User: The target is Migration and invasion enhancer 1, from Thripinae.

Target sequence: MEGVPPELNIHVQYCTPCGGKRAFDRMAAAIQENVPTAKVTGEEDYRSGAFEVTINGKNVHSRLQTFMYPDVNDTVQAVKSISLGGPIPNSLQRSIFDCILS

Starting binder: SELERWRRLERRLSRIFFSLARIANALEELIEEGEGSRETRELLREVRRMKREVRREIMRVRREIERIERQ

In silico complex, binder last:
């Protein structure tokens, strides 16, 4: 088996009042531009501060736990690797801009 | 217990952090909509500084919890 799933789903639960929708839109656009076969979906989360990312049902990032957004470029590379048959990582890399700006 | 006190502090600081995040987002929206002033941008800078300080404190509290749990 080459490890190619029939579908690659990235789902994000985010807090809109906290800025999560803007973060989701940016990340989703970057993923779709670089891995057009990936399905990226999002929904609002009532938990203040949420930005919770799952890939094919596996939890790979929690802002509620880390207090940081995932790094967009590293996330795109992770999704690309998965689309080529790589394993889903235990965690995405965290954004250093979040430490500096927010 | 000592561990329970540290964990309670972590939870309370976490709530403070995310409250500051909501305030920062509201200020960012004002600026994006063209409604902000110089004072609005100054407030945003201060809120972001407070968020960084609270996050730093949360990480300090987590290190204490880890130290106790490894005893």
């Amino acid at each position: 088996m080459e490890g190619v799933p029939p579908e690659l789903n990235i789902h994000v639960q985010y807090c809109t009042p906290c800025g999560g929708k803007r973060a989701f839109d940016r990340m989703a656009a970057a993923i779709q531009e670089n891995v057009p076969t990936a399905k990226v979906t999002g929904e609002e989360d009532y938990r203040s501060g949420a930005f919770e990312v799952t890939i094919n049902g596996k939890n790979v990032h929690s802002r509620l736990q880390t207090f940081m957004y995932p790094d967009v470029n590293d996330t795109v590379q992770a999704v690309k690797s998965i689309s080529l048959g790589g394993p889903i990582p235990n965690s995405l890399q965290r954004s250093i801009f979040d430490c500096i700006l927010s | 217990s000592e561990l329970e006190r540290w964990r309670r502090l972590e939870r309370r600081l976490s709530r403070i952090f995310f409250s500051l995040a909501r305030i920062a987002n509201a200020l960012e929206e004002l600026i994006e909509e063209g409604e902000g002033s110089r004072e609005t941008r100054e407030l945003l800078r201060e809120v972001r500084r407070m968020k960084r300080e609270v996050r730093r404190e949360i990480m300090r509290v987590r290190r204490e919890i880890e130290r106790i749990e490894r005893q």

All structures and binding changes here are computed by a structure prediction model, not measured.

In the first step, what do the binder mutations F17->L and F18->Y do?

Expert: Predicted binding is far weaker. On the binder's first helix, F17 rests against target F67, while F18 fits among target S48, G49, R63, L64 and F67. The variant has no reliable placement, and either mutation could be responsible.

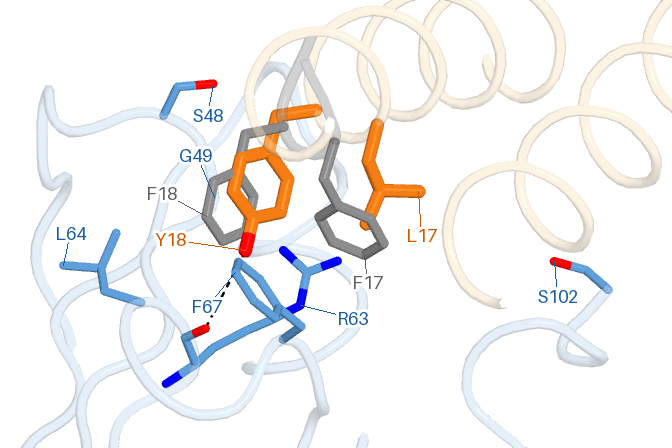
F17->L and F18->Y near target S48, R63 and F67, with old side chains gray, new ones orange and target residues blue. In every panel, a dashed line is a polar contact in that particular model; the text goes by what most predictions agree on, which may be fewer bonds.

User: What about S14->A with I58->D?

Expert: This is a poorer predicted binder. Both positions, one on each helix, still touch target F67, but binder N25 and R48 lose packing. A charged aspartate probably suits that aromatic ring less than isoleucine does.

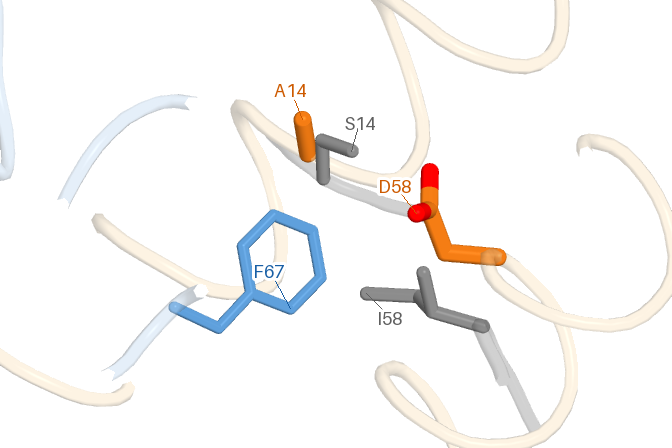
S14->A and I58->D beside target F67.

User: And F18->Y with E29->G?

Expert: The calculation disfavors it. Y18 keeps target S48, G49 and F67 but loses R63 and L64, perhaps because its hydroxyl fits poorly. Position 29 only grazes target R22 either way, though glycine may loosen the helix.

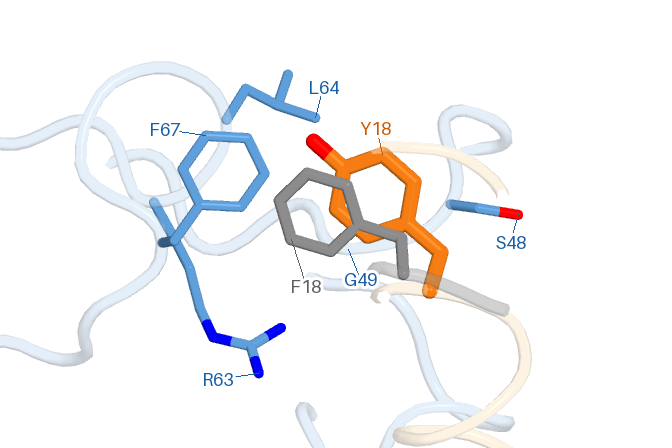
F18->Y among target S48, G49, R63, L64 and F67.

User: How do E29->R and R55->N fare?

Expert: The variant is less likely to bind, by the model. R29 puts positive charge near target R22, which loses its salt bridge with binder E28. On the second helix, R55 lies against target F67 and C99 and hydrogen-bonds to the D98 and C99 backbone, whereas the shorter asparagine hardly reaches F67.

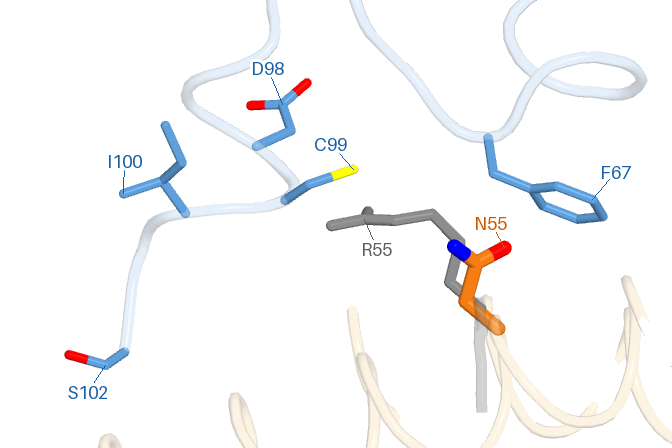
R55->N near target F67, D98 and C99.

User: Next, N25->M and I58->Y?

Expert: They are far inferior by the score. Methionine still touches target C18 and G19 but cannot make asparagine's hydrogen bonds to target R22 and the P17 backbone. The E28 salt bridge goes too. Y58 stays on target F67, while binder R62 leaves that ring.

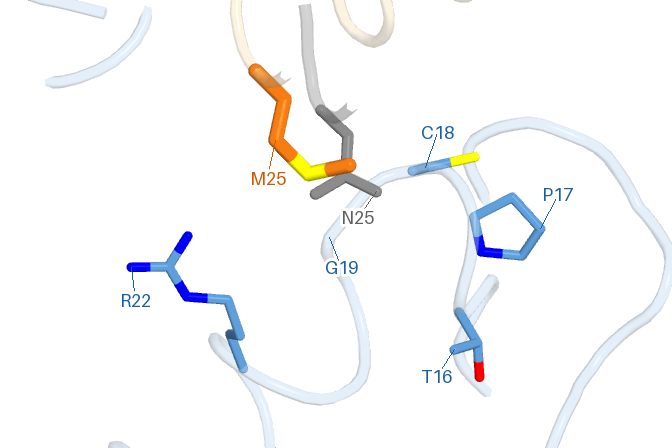
N25->M near target P17, C18, G19 and R22.

User: What if F17->L comes with F18->D?

Expert: Predicted binding falls sharply, and the model finds no dependable pose. Two rings leave the area around target F67, and aspartate plausibly pays a price for burying its charge there.

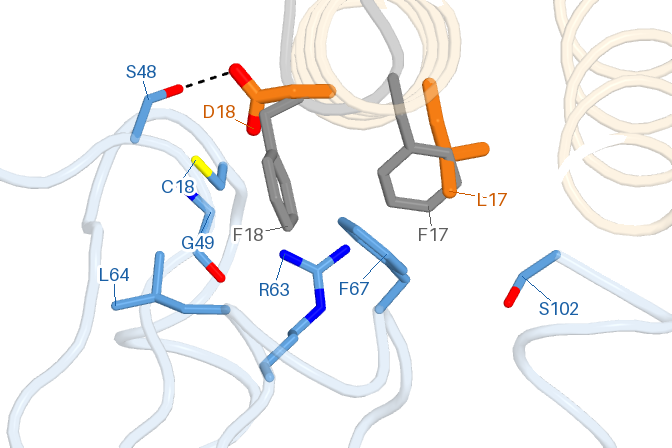
F17->L and F18->D near target R63, L64 and F67.

User: And F17->L with R55->K?

Expert: Again it is a much poorer predicted binder, with no trustworthy pose. Lysine keeps arginine's charge but offers fewer hydrogen bonds to the target backbone. F17->L recurs in three such results, which casts suspicion on it without isolating it.

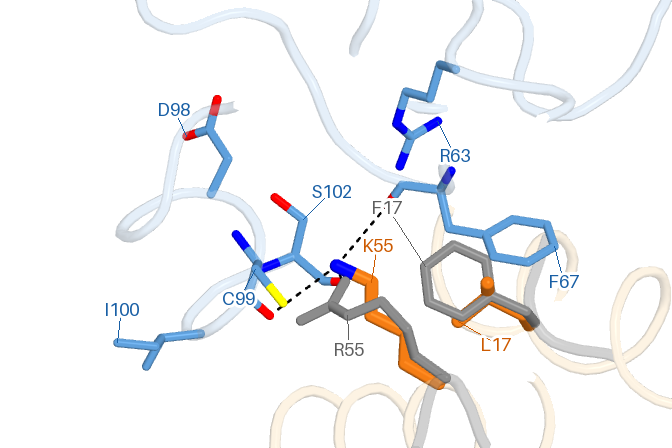
F17->L and R55->K near target F67, D98 and C99.

User: What happens with F17->Y and F18->Y?

Expert: The calculation strongly disfavors them, leaving the placement uncertain. Both rings remain, each with an added hydroxyl. Since Y18 retains a pose in step 3, the trouble may be Y17 beside target F67, or the combination.

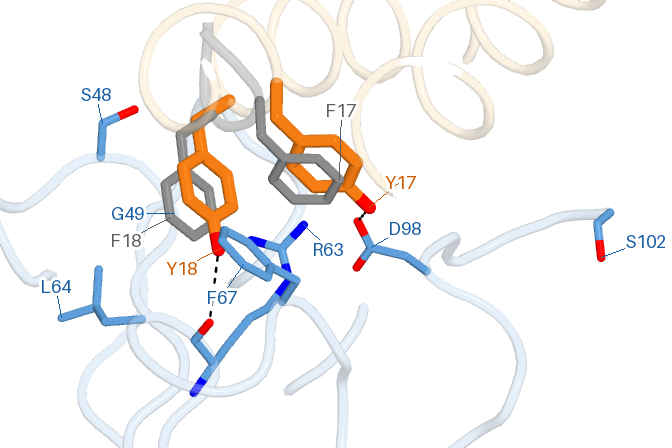
F17->Y and F18->Y near target L64 and F67.

User: How about S14->Y and R22->F in the binder?

Expert: Binding is much less likely, by the model. The small S14 touches target F67, and binder R22 lies along target P17 and C18. Bulky rings might crowd either spot, but no reliable pose is available to check.

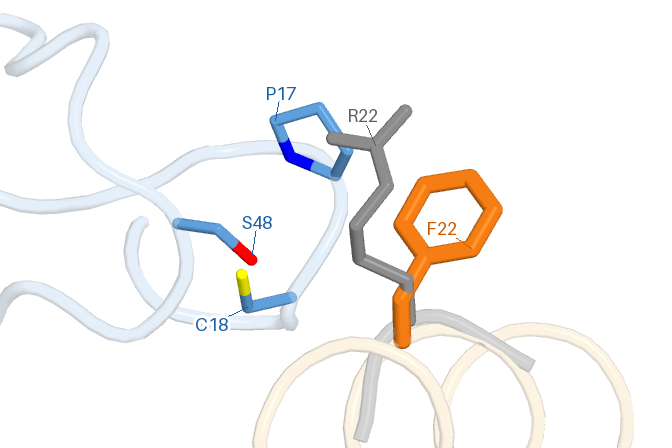
Binder R22->F near target P17, C18 and S48.

User: What do N25->D and R52->M give?

Expert: Much weaker predicted binding, without a convincing pose. Aspartate lacks the amide group that can donate a hydrogen bond to the target's P17 backbone. R52 only brushes target residues C99 to S102, so position 25 seems the likelier cause.

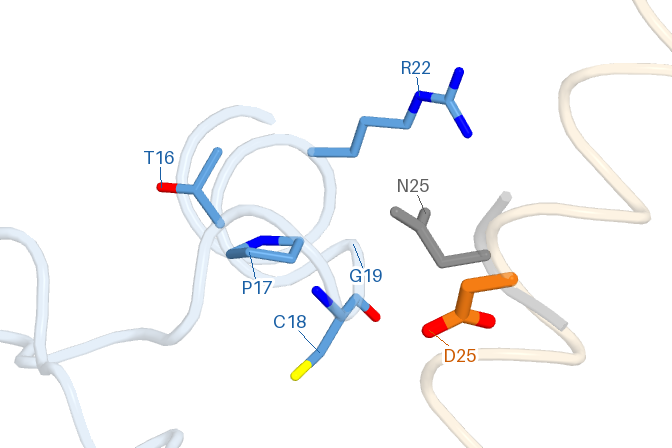
N25->D near target P17, G19 and R22.

User: And A21->S with R55->Y?

Expert: This is a better predicted binder and becomes the current lead. A21 hardly touches the target, whereas S21 hydrogen-bonds to target R63. Y55 gives up arginine's backbone hydrogen bonds and lies against target F67 and M68, and binder M59 also meets F67. The new polar contact and the nonpolar packing could both contribute.

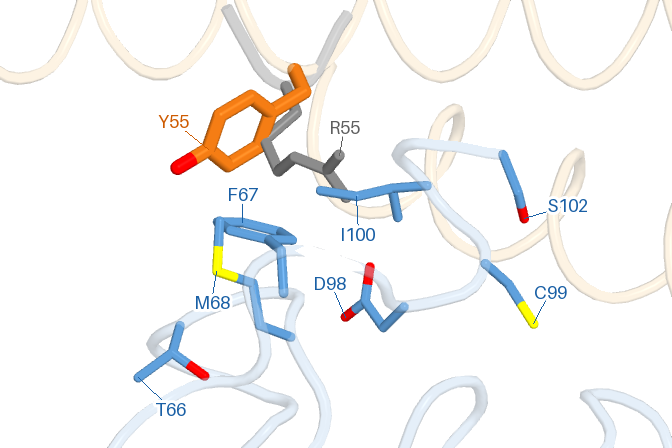
R55->Y near target F67, M68 and C99.

User: On that lead, what about N25->K and R52->M?

Expert: They are inferior by the score. K25 loses asparagine's hydrogen bonds and brings positive charge toward target R22. The S21 hydrogen bond and E28 salt bridge also disappear, which apparently outweighs M52 settling against target I100.

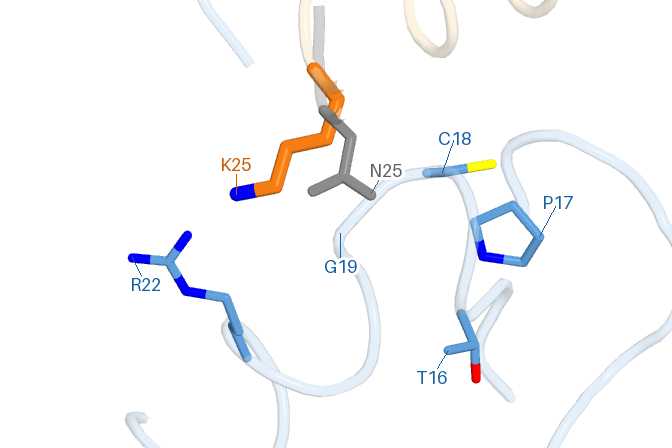
N25->K near target C18, G19 and R22.

User: Next, F18->S and R52->L?

Expert: Predicted binding is weaker. Serine hydrogen-bonds to the target's S48 backbone but lacks the ring's reach to G49, R63, L64 and F67. L52 loses arginine's faint touch on target I100.

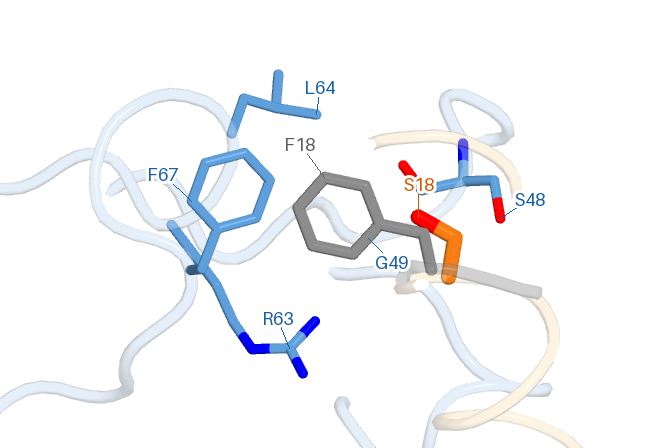
F18->S near target S48, L64 and F67.

User: How do F18->L and R52->K compare with the current lead?

Expert: They are heavily disfavored by the calculation. Leucine, though nonpolar, touches only target S48, and K52 makes no lasting contact. Position 18 seems to need phenylalanine's shape, but the contacts don't clearly explain a larger drop than with serine.

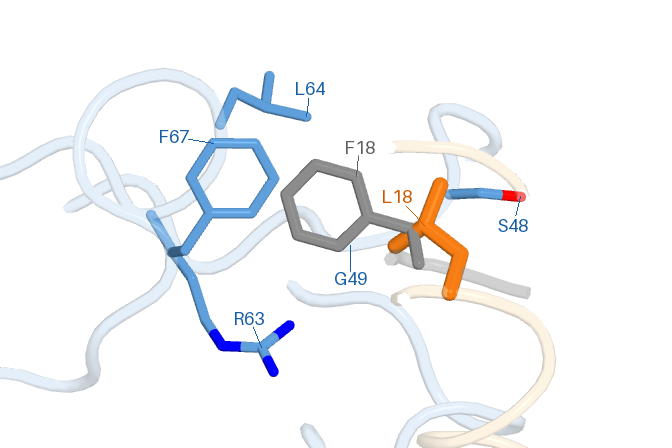
F18->L near target S48, R63 and F67.

User: What about R52->M with Y55->E?

Expert: The result is a far poorer predicted binder. Glutamate only skims target T66 and F67, where tyrosine covers F67 and M68, and M52 has no stable contact. Trading a ring for a charge on this nonpolar patch is the probable cost.

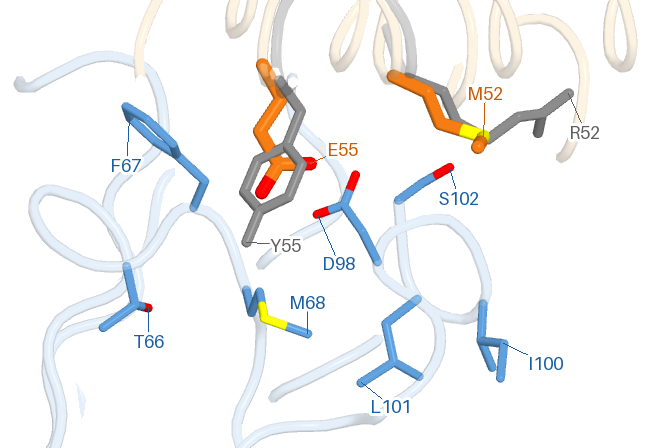
R52->M and Y55->E near target F67, M68 and I100.

User: And E10->Y with K51->M?

Expert: Predicted binding is stronger, so this becomes the current lead, retaining S21 and Y55. E10 has no lasting contact, but Y10 reaches target F67, although binder R62 leaves that ring. M51 only brushes target L101, yet removes a positive charge near target R63. Added packing, reduced repulsion or both may explain the gain.

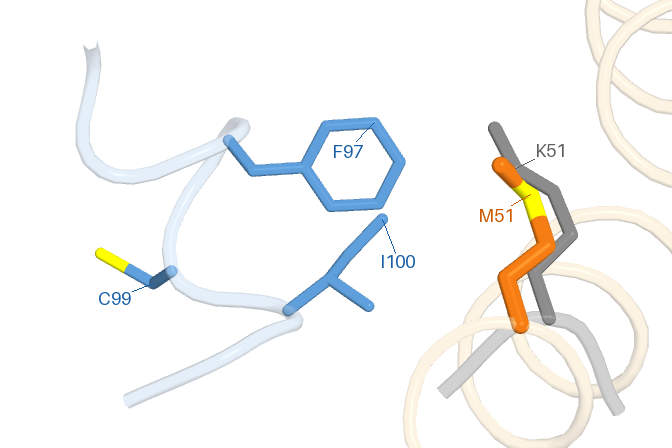
K51->M near target F97, C99 and I100.

User: From there, what do R48->H and Y55->D do?

Expert: They make binding far less likely, by the model, and no pose is dependable. In the current lead, R48 touches target I100, and Y55 spans target F67, M68 and L101. A short, acidic side chain seems ill suited to replace that ring, echoing glutamate.

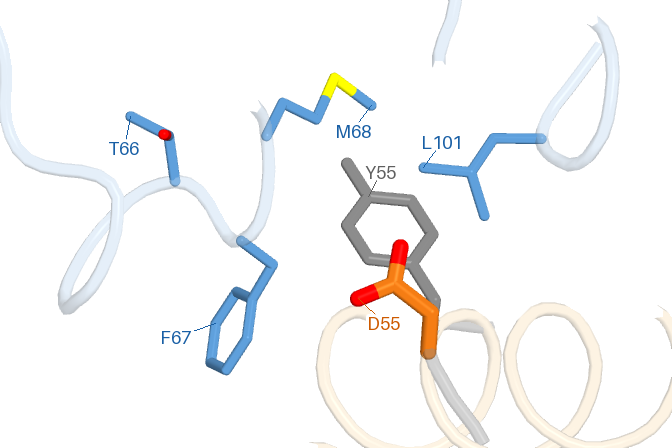
Y55->D laid onto the earlier design's pose, near target F67, M68 and L101.

User: How about F18->L with R62->Y?

Expert: The pair is far inferior by the score, with no reliable placement. Besides removing the F18 ring, it replaces the arginine that hydrogen-bonds to the target's Q65 backbone. Their separate effects are unclear.

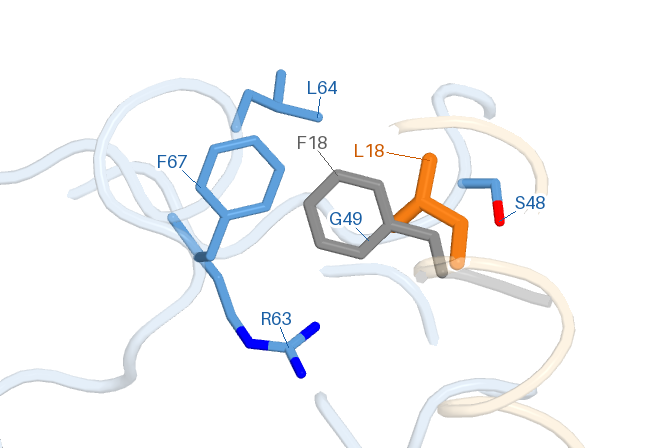
F18->L laid onto the earlier design's pose, near target S48, L64 and F67.

User: And S14->I with F17->V?

Expert: Predicted binding is much weaker. I14 still meets target F67, but V17 loses that contact, probably because it is too short. Binder F18 also loses target L64 and R62 loses its hydrogen bond, despite a new one from binder R22 to target S48.

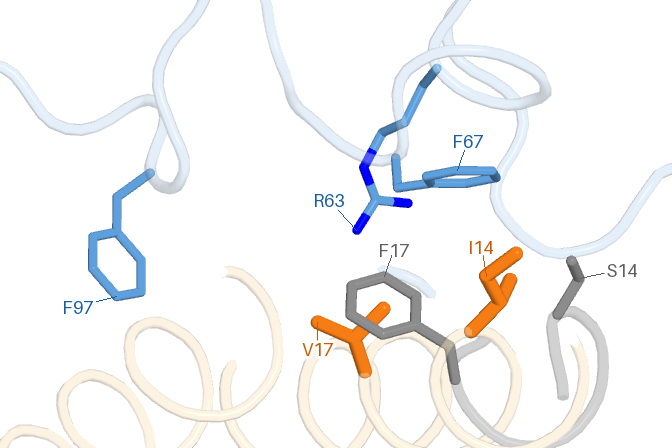
S14->I and F17->V near target R63, F67 and F97.

User: Which design is best overall, and what does this target want?

Expert: The lead from step 16, carrying E10->Y, A21->S, K51->M and R55->Y, is a far better predicted binder than the start, with a confidently modelled interface.

Final binder: SELERWRRLYRRLSRIFFSLSRIANALEELIEEGEGSRETRELLREVRRMMREVYREIMRVRREIERIERQ

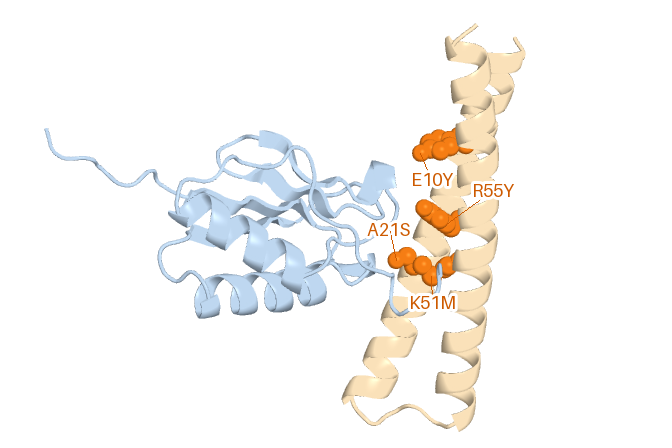
The whole final complex, with the target pale blue, the binder pale orange and side chains differing from the start as orange spheres.

The predictions favor surrounding target F67 with mostly aromatic and nonpolar side chains: binder Y10, F17, F18, Y55, I58 and M59, alongside the small S14. Phenylalanine is preferred at 17 and 18, with F18 also reaching target S48, G49, R63 and L64. Y55 extends the packing to target M68 and L101.

They also favor well-placed polar groups. Binder N25 hydrogen-bonds to target R22 and the P17 backbone, E28 and E32 form salt bridges with target R22, S21 bonds to target R63, and R62 to the target's Q65 backbone. An uncharged residue at 51 appears to suit the nearby target R63.

The calculations argue against replacing F17, F18 or N25, putting acids at 55 or 58, and adding positive charge near target R22. Because every mutation comes paired with another, these preferences for single positions remain inferences.